# Side-chain replacements in a minibinder against a bacterial periplasmic heavy metal sensor

The target, a bacterial periplasmic heavy metal sensor: MKRKILPLFVLFWVLGHIQFMAQPPKGQFSPQDFVKHLESFIVREACLTPAEATAFFPIFHELHDKQRGINWQIRELKKRSLPAHSTDKDYYNLIKEINKLKIESAELEDVYYKKMCKAVPARKVHEAMQAEDRFHRRMLRKFSNRPDRSKQK

The starting 70-residue minibinder: MTEREEDLEALKDVLRLAMGLAKEVKAMAGENSPELREKTNLLRAIIYIFNLFIERLGLDKEEFIREMLQ

Co-folded model of the target and the binder:
């Protein structure tokens, strides 16, 4: 009894906040701190000059904003429950819509990689994307209070 | 332990942190303090990282939370 009551209250609160915050952040969820830390990390790791950073980050953020929009659409389609009398064709069309959005996301990424490579050398674009991944994993370890295993080498 | 297994364990700890911080932020509701703003910003960052790794690991968020709370 007490187990069911306590977890349900906490679960409802967390789910409500997670869903409210589940919209892609537009650089607004921590006024400047989180985004500024990410940018500073990328600049350092990819050795971006001030001019390169000024040109790179607007393109970088625009890509992520658009990808968040597409990812949200994919999630909504995956959660959709079709009416009970829906046909096999209706489900096939739903699958096709999801896959079309995945293709659009990949094509969008290709377009924006080309834009980034016009703004900075391609090596630095690649390194910036690797740095973003390391930043996210580092934040995961930090929030979990666990050692960063990437230092073991 | 594999990198995936380490990430899953870290994600459980991140969820615990988020739930605890959410309780603190709710208890501070109505304060207009730098501490409330700082905790709220931290909570937003934690939830962002949680959602990011839920997607990366291919997990169902609601099922993951439910299993954690058992």
């Amino acid at each position: 009894m007490k187990r069911k009551i306590l977890p349900l209250f906490v679960l409802f609160w967390v789910l409500g906040h997670i869903q409210f915050m589940a919209q892609p952040p537009k650089g607004q969820f921590s006024p400047q701190d989180f985004v500024k830390h990410l940018e500073s990390f990328i600049v350092r790791e990819a050795c971006l000059t001030p001019a390169e950073a000024t040109a790179f980050f607007p393109i970088f953020h625009e890509l992520h904003d658009k990808q968040r929009g597409i990812n949200w659409q994919i999630r909504e389609l995956k959660k959709r429950s079709l009416p009970a009398h829906s046909t096999d064709k209706d489900y096939y069309n739903l699958i096709k819509e999801i896959n079309k959005l995945k293709i659009e996301s990949a094509e969008l990424e290709d377009v924006y990689y080309k834009k980034m490579c016009k703004a900075v050398p391609a090596r630095k674009v690649h390194e910036a994307m690797q740095a973003e991944d390391r930043f996210h994993r580092r934040m995961l370890r930090k929030f979990s209070n666990r050692p960063d295993r990437s230092k073991q080498k | 332990m594999t990198e995936r297994e380490e990430d899953l364990e870290a994600l459980k700890d991140v969820l615990r942190l988020a739930m605890g911080l959410a309780k603190e932020v709710k208890a501070m509701a109505g304060e207009n303090s730098p501490e409330l703003r700082e905790k709220t910003n931290l909570l937003r960052a934690i939830i962002y990282i949680f959602n990011l790794f839920i997607e990366r690991l291919g997990l169902d968020k609601e099922e993951f939370i439910r299993e954690m709370l058992q």

All structures and binding changes described here were predicted by computation, and none was measured.

## Helix 2 and its partners on the target

In round 1, R44N left the binder's predicted hold on the target about unchanged. R44, on helix 2, had only grazed target M21, while asparagine rested against target F29. The binder shifted, and its L17 and A45 left target F143, perhaps offsetting that gain. The starting design remained the incumbent, the best design so far.

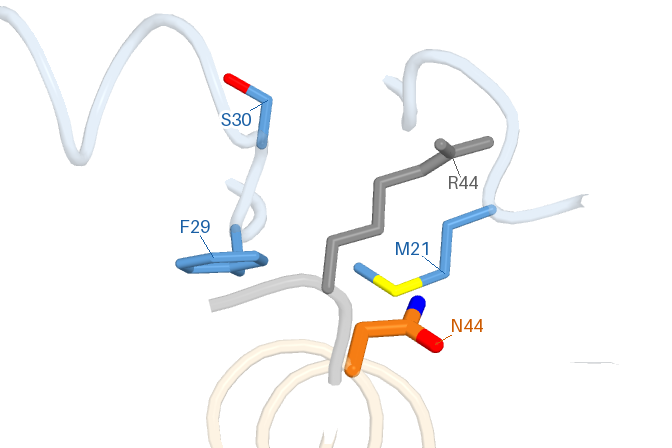
R44N near target M21, F29 and S30, with the old side chain gray, the new one orange and target residues blue. These views use one predicted model apiece and draw its polar contacts as dashes; the text counts only contacts that most of the models share.

In round 2, the I49L variant underperformed the incumbent in predicted binding. I49 had nestled among target F34, M139, L140 and F143, and leucine kept all but L140 as the binder moved. Leucine is the same size but branches farther from the backbone, so shape probably mattered.

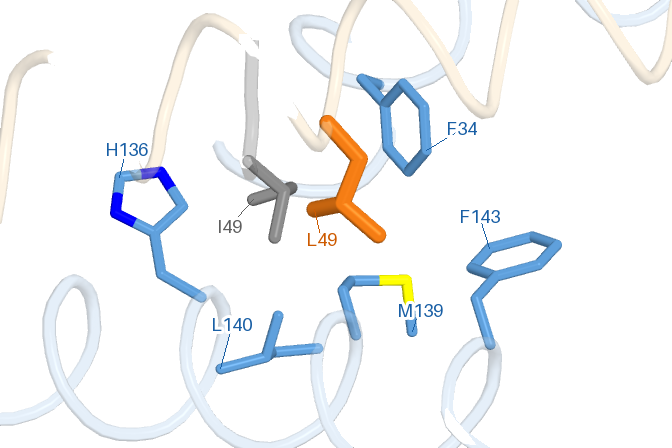
I49L with target F34, H136, M139, L140 and F143.

Carrying A10Y+I49Y in round 3, the binder was predicted to attach less firmly. On helix 1, Y10 reached beyond target L140 to R141 and S144, while binder Y49 lost target L140, as leucine had. The binder shifted, possibly to accommodate the bulky rings, but neither replacement could be blamed alone.

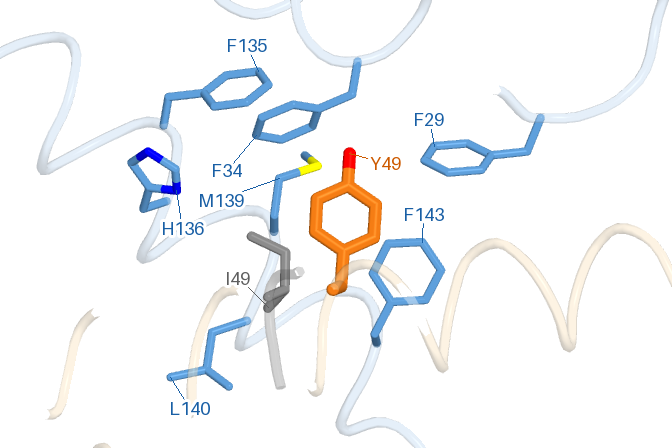
I49Y among target residues including F34, M139, L140 and F143.

With R44D in round 4, binding was expected to decrease relative to the incumbent. The side chain went from skimming target M21 to skimming target F29, and the repositioned binder lost the salt bridge from its E55 to target R75. Since the similarly sized asparagine had been tolerated, the negative charge was a plausible cause.

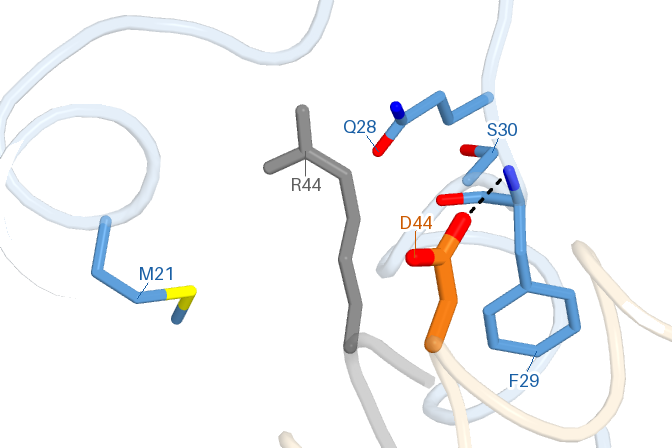
R44D beside target M21, Q28, F29 and S30.

In round 5, F53W seemed to enhance predicted affinity greatly. Tryptophan kept phenylalanine's packing against target H136, R137 and L140 and added a hydrogen bond to the H136 backbone. Its ring NH is a donor that phenylalanine lacks, which likely explained much of the gain. The binder also resettled, bringing its Y48 onto target P31 and its E9 into a salt bridge with target R146. This variant became the incumbent.

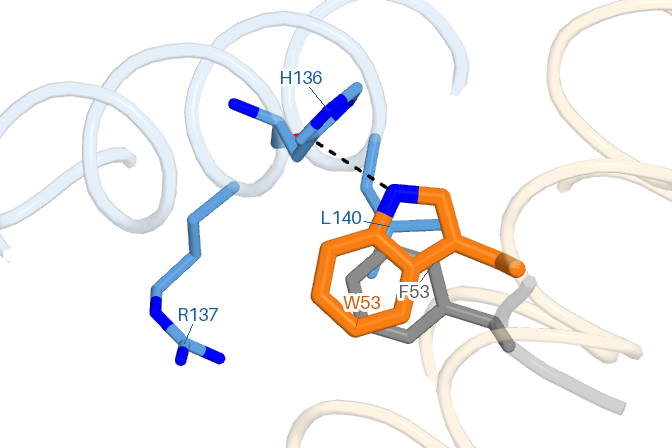
F53W with target H136, R137 and L140.

## Helix 3 and the contacts with the target's loops

In the I65R variant of round 6, the modelled hold was far weaker. Neither the incumbent's isoleucine nor the arginine had a stable target contact from helix 3, yet binder L17 and L42 came away from target F143, and binder L52 from target F34. A charge at this hydrophobic position may have disturbed how the binder's helices packed.

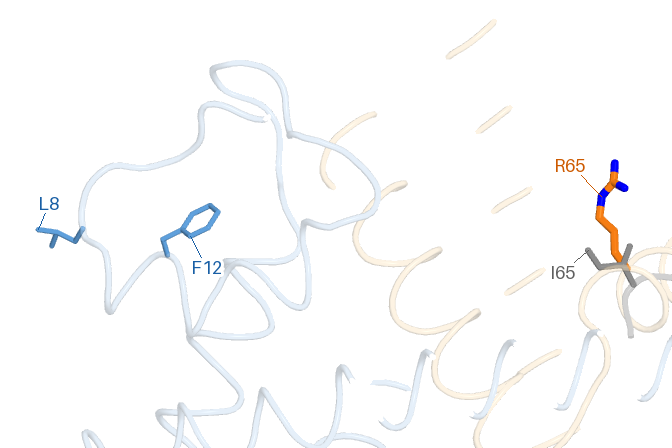
I65R with target L8 and F12.

In round 7, the predicted binding of R44K+K61Y fell far short of the incumbent's. R44 had by now been hydrogen bonding to target Q28 and lying against F29, whereas lysine merely brushed target M21. On helix 3, Y61 met target I18 where K61 had no lasting partner. Binder N41 also lost its hydrogen bond to the target's F29 backbone. A looser grip on that loop may have been costly, though the replacements were not tested separately.

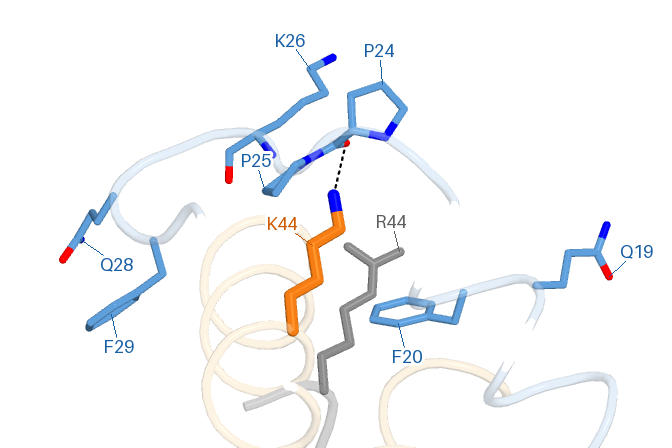
R44K near target residues including Q19, P24, Q28 and F29.

With D13L+R44G in round 8, the binder was expected to attach less firmly. L13 still lay against target S144 and R146 but, being uncharged, could not keep aspartate's salt bridge to R146. G44 gave up the hydrogen bond to target Q28 and most of the contact with F29. Either loss could have contributed.

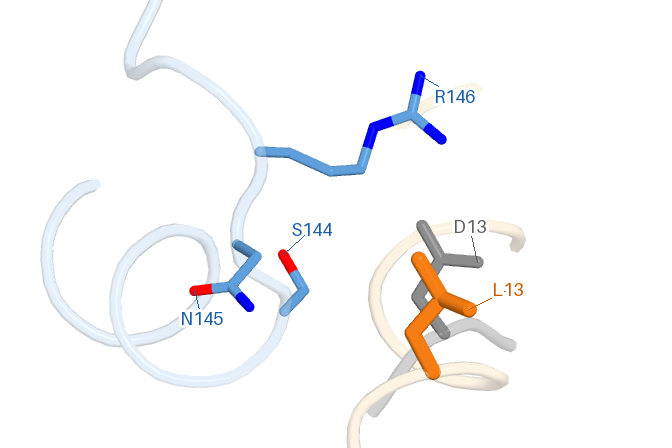
D13L beside target S144, N145 and R146.

Once Y48R was introduced in round 9, predicted binding dropped far below the incumbent's. The tyrosine on helix 2 had fitted against target F29, P31 and F34, while arginine scarcely reached P31. A patch of aromatic and proline rings offers good packing for another ring, which a flexible, charged chain apparently could not match.

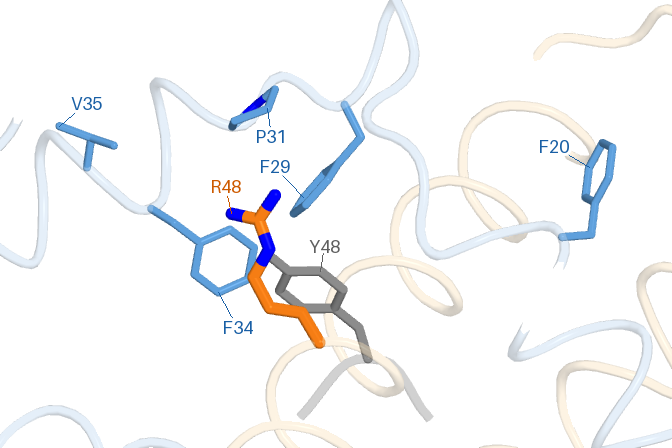
Y48R with target F20, F29, P31, F34 and V35.

In round 10, E62L appeared to leave computed affinity intact. Neither side chain at this helix 3 position engaged the target consistently. The binder moved, gaining packing on target V14 and M21 but losing the salt bridge from its E9 to target R146, changes that may have balanced. The incumbent still carried only F53W.

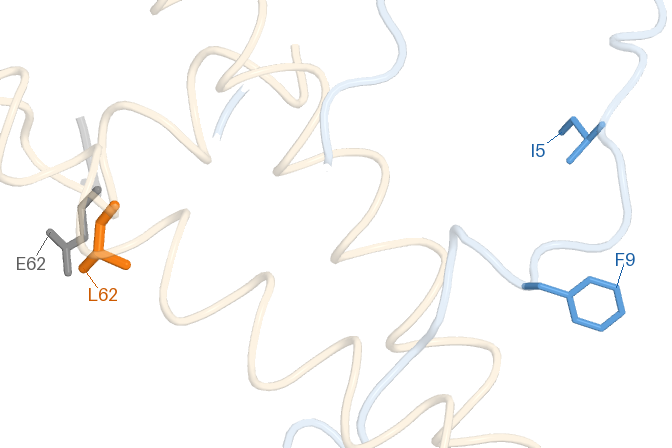
E62L with target I5 and F9.

## Helix 1 and the middle of helix 2

In the L15F variant of round 11, the predicted hold was stronger, and the replacement was carried forward. Neither leucine nor phenylalanine at this helix 1 position kept contact with the target, so direct packing did not explain the result. Binder D13 gained a hydrogen bond to the backbone of target N145, suggesting that the larger ring might have subtly adjusted helix 1.

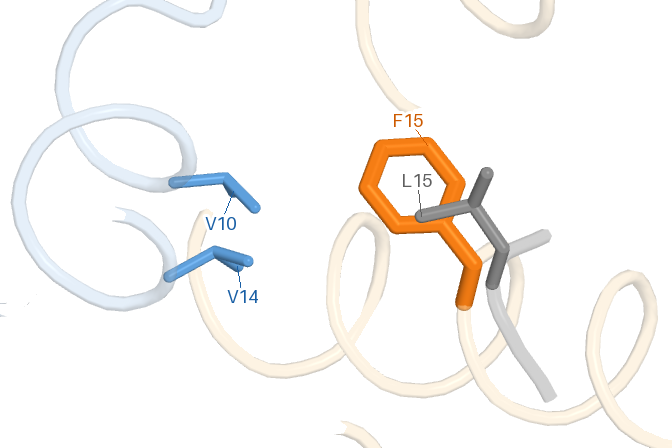
L15F with target V10 and V14.

In round 12, the L17I+I46H variant outperformed the incumbent in modelled binding and took its place. Binder residue 17 moved from target F143 to S144. H46 preserved isoleucine's packing on target F143 and added a hydrogen bond to its backbone, something a hydrocarbon side chain cannot do. Among other rearrangements, binder E6 gained a salt bridge with target R141, while binder E9 lost its own with target R146. The gain belonged to the pair, and both were kept.

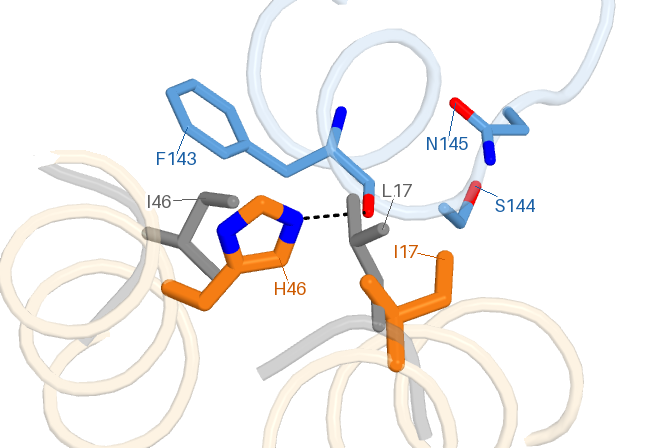
L17I+I46H with target F143, S144 and N145.

Carrying Y48V in round 13, the binder was predicted to attach much less firmly. Valine retained target F29 but lost P31 and F34, and binder N41 stopped packing against F29. Taken with Y48R, this suggested that neither hydrophobicity nor length sufficed, and that the site favored a broad ring.

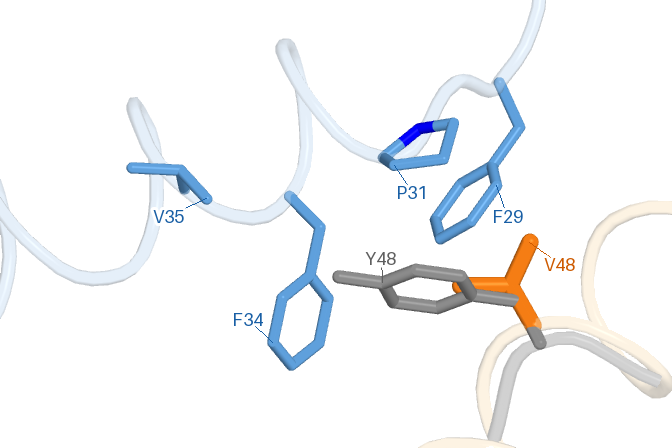
Y48V beside target F29, P31, F34 and V35.

## The rim and the hydrophobic center

With R37S+R44K in round 14, binding was expected to stay level, and the incumbent was retained. S37 hydrogen bonded to target Q28, which R37 had only brushed. In this incumbent R44 made just glancing contacts around target Q28 and F29, as did lysine, so there may have been less to lose than in round 7.

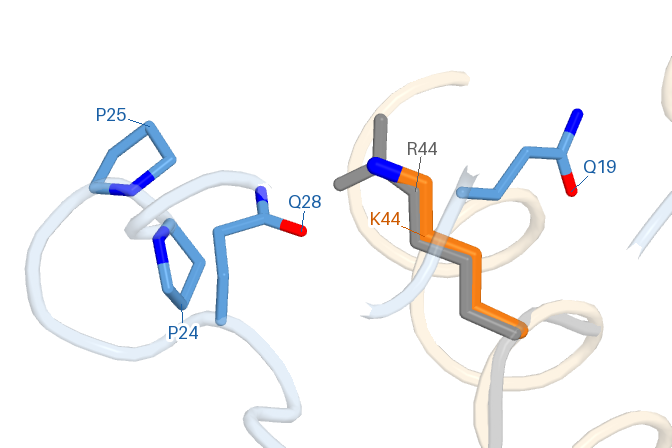
R44K near target Q19, P24, P25 and Q28.

In round 15, A22L+I47L seemed to leave predicted affinity where it was. Binder position 22 had no persistent target partner before or after, and position 47 traded target W13 for V14. Exchanging one hydrophobic contact for another apparently offered little, and the pair was not kept.

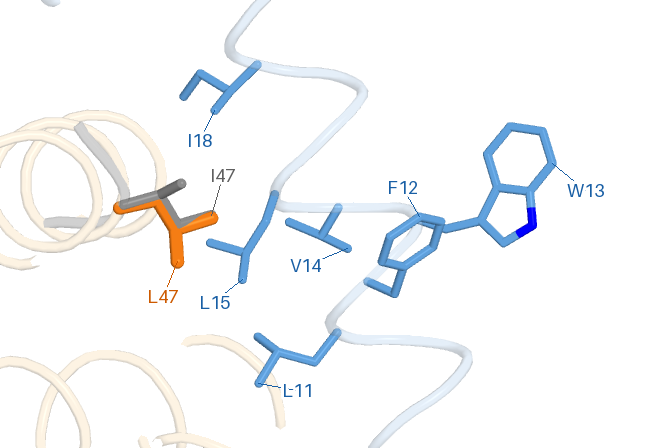
I47L among target residues including W13, V14 and I18.

In the D13N+L59F variant of round 16, the computed hold was essentially unchanged. N13 stayed against target S144 but lost the salt bridge to R146, while binder loop residue 59 only skimmed target R75 in either form. Binder I17 gained packing on target R146, possibly compensating. The pair was set aside, though it suggested that this salt bridge was dispensable.

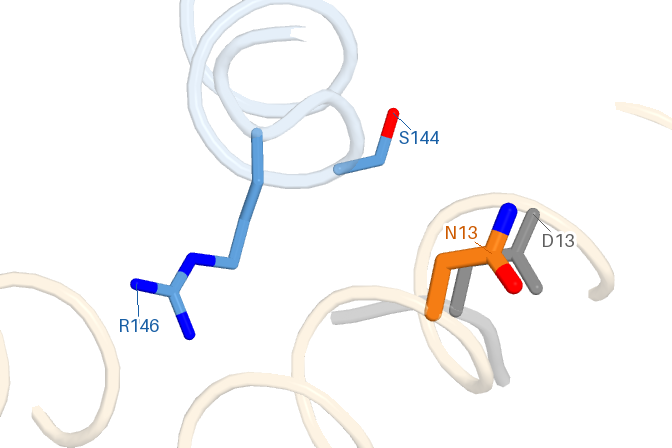
D13N with target S144 and R146.

In round 17, the predicted binding of I49Q paralleled the incumbent's, so isoleucine stayed. Glutamine lay against target F34 and F143 just as isoleucine had, presumably using its methylene groups. Unlike in rounds 2 and 3, position 49 had no contact with target L140 to lose, which may explain the tolerance.

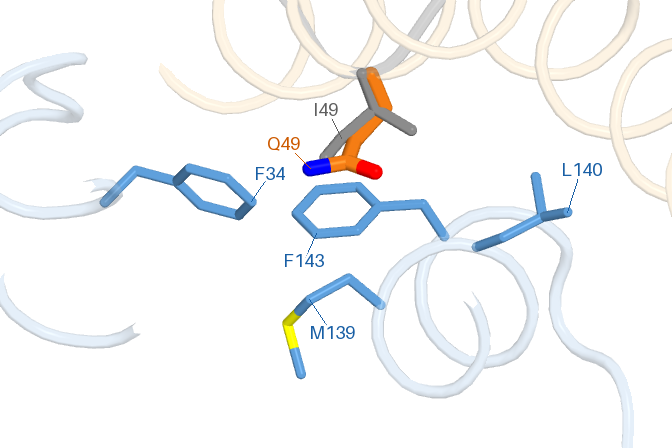
I49Q with target F34, M139, L140 and F143.

Bearing N41S+E55D in round 18, the binder was expected to attach about as firmly, and neither replacement was adopted. S41 kept the hydrogen bond to the target's F29 backbone, and D55 kept the salt bridge to target R75. The shorter side chains shed packing on target F29 and R68, respectively, hinting that the polar links mattered more.

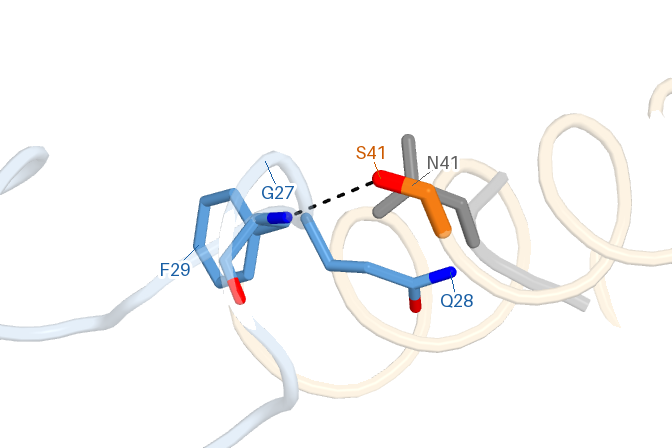
N41S beside target G27, Q28 and F29.

With R44G+H46M in round 19, predicted binding decreased relative to the incumbent. M46 still rested on target F143 but could not hydrogen bond to its backbone, and glycine reduced arginine's light contacts to a brush with target F29. The lost hydrogen bond was a plausible cause, but R44G had also been part of the weaker pair in round 8, so the blame could not be assigned.

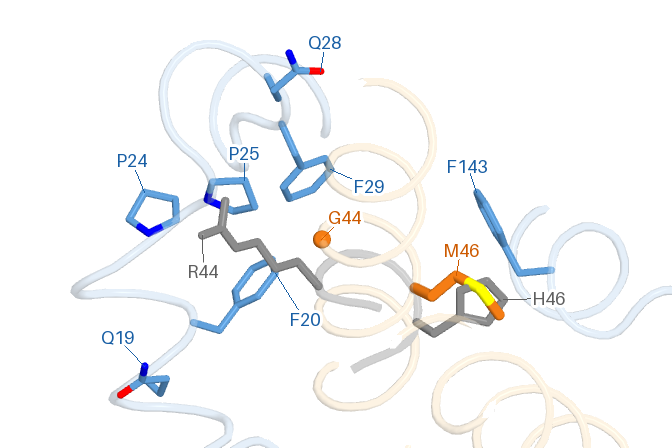
R44G+H46M with target residues including Q28, F29 and F143.

## The interface as a whole

The best design was L15F+L17I+I46H+F53W, predicted to bind far better than the start, with a confidently modelled interface.

Its sequence: MTEREEDLEALKDVFRIAMGLAKEVKAMAGENSPELREKTNLLRAHIYIFNLWIERLGLDKEEFIREMLQ

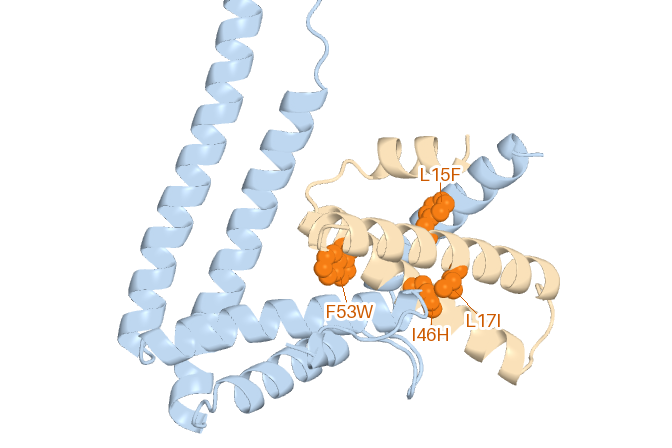
The whole final complex, with the target pale blue, the binder pale orange and the side chains of L15F+L17I+I46H+F53W as orange spheres.

The predictions favored an interface built on rings along binder helix 2. The clearest preferences were tyrosine at 48, spanning target F29, P31 and F34, and tryptophan at 53, covering target H136, R137 and L140 while hydrogen bonding to the backbone. Histidine at 46 likewise combined packing with a backbone hydrogen bond at target F143, although its benefit was seen only together with isoleucine at 17. Phenylalanine at 15 was also favored, apparently indirectly.

Around this center, the preferred design set acidic helix 1 residues against target R137, R141, R146 and R149, though the charge at binder position 13 appeared optional. Positions 41 and 55 accepted shorter side chains that preserved their hydrogen bond and salt bridge. Position 49 suited isoleucine and, in the final background, tolerated glutamine.

The predictions argued most strongly against arginine or valine at binder position 48, arginine at 65 and the pair R44K+K61Y. They also disfavored aspartate at 44, both pairs containing glycine at 44, and, in the starting background, I49L and A10Y+I49Y.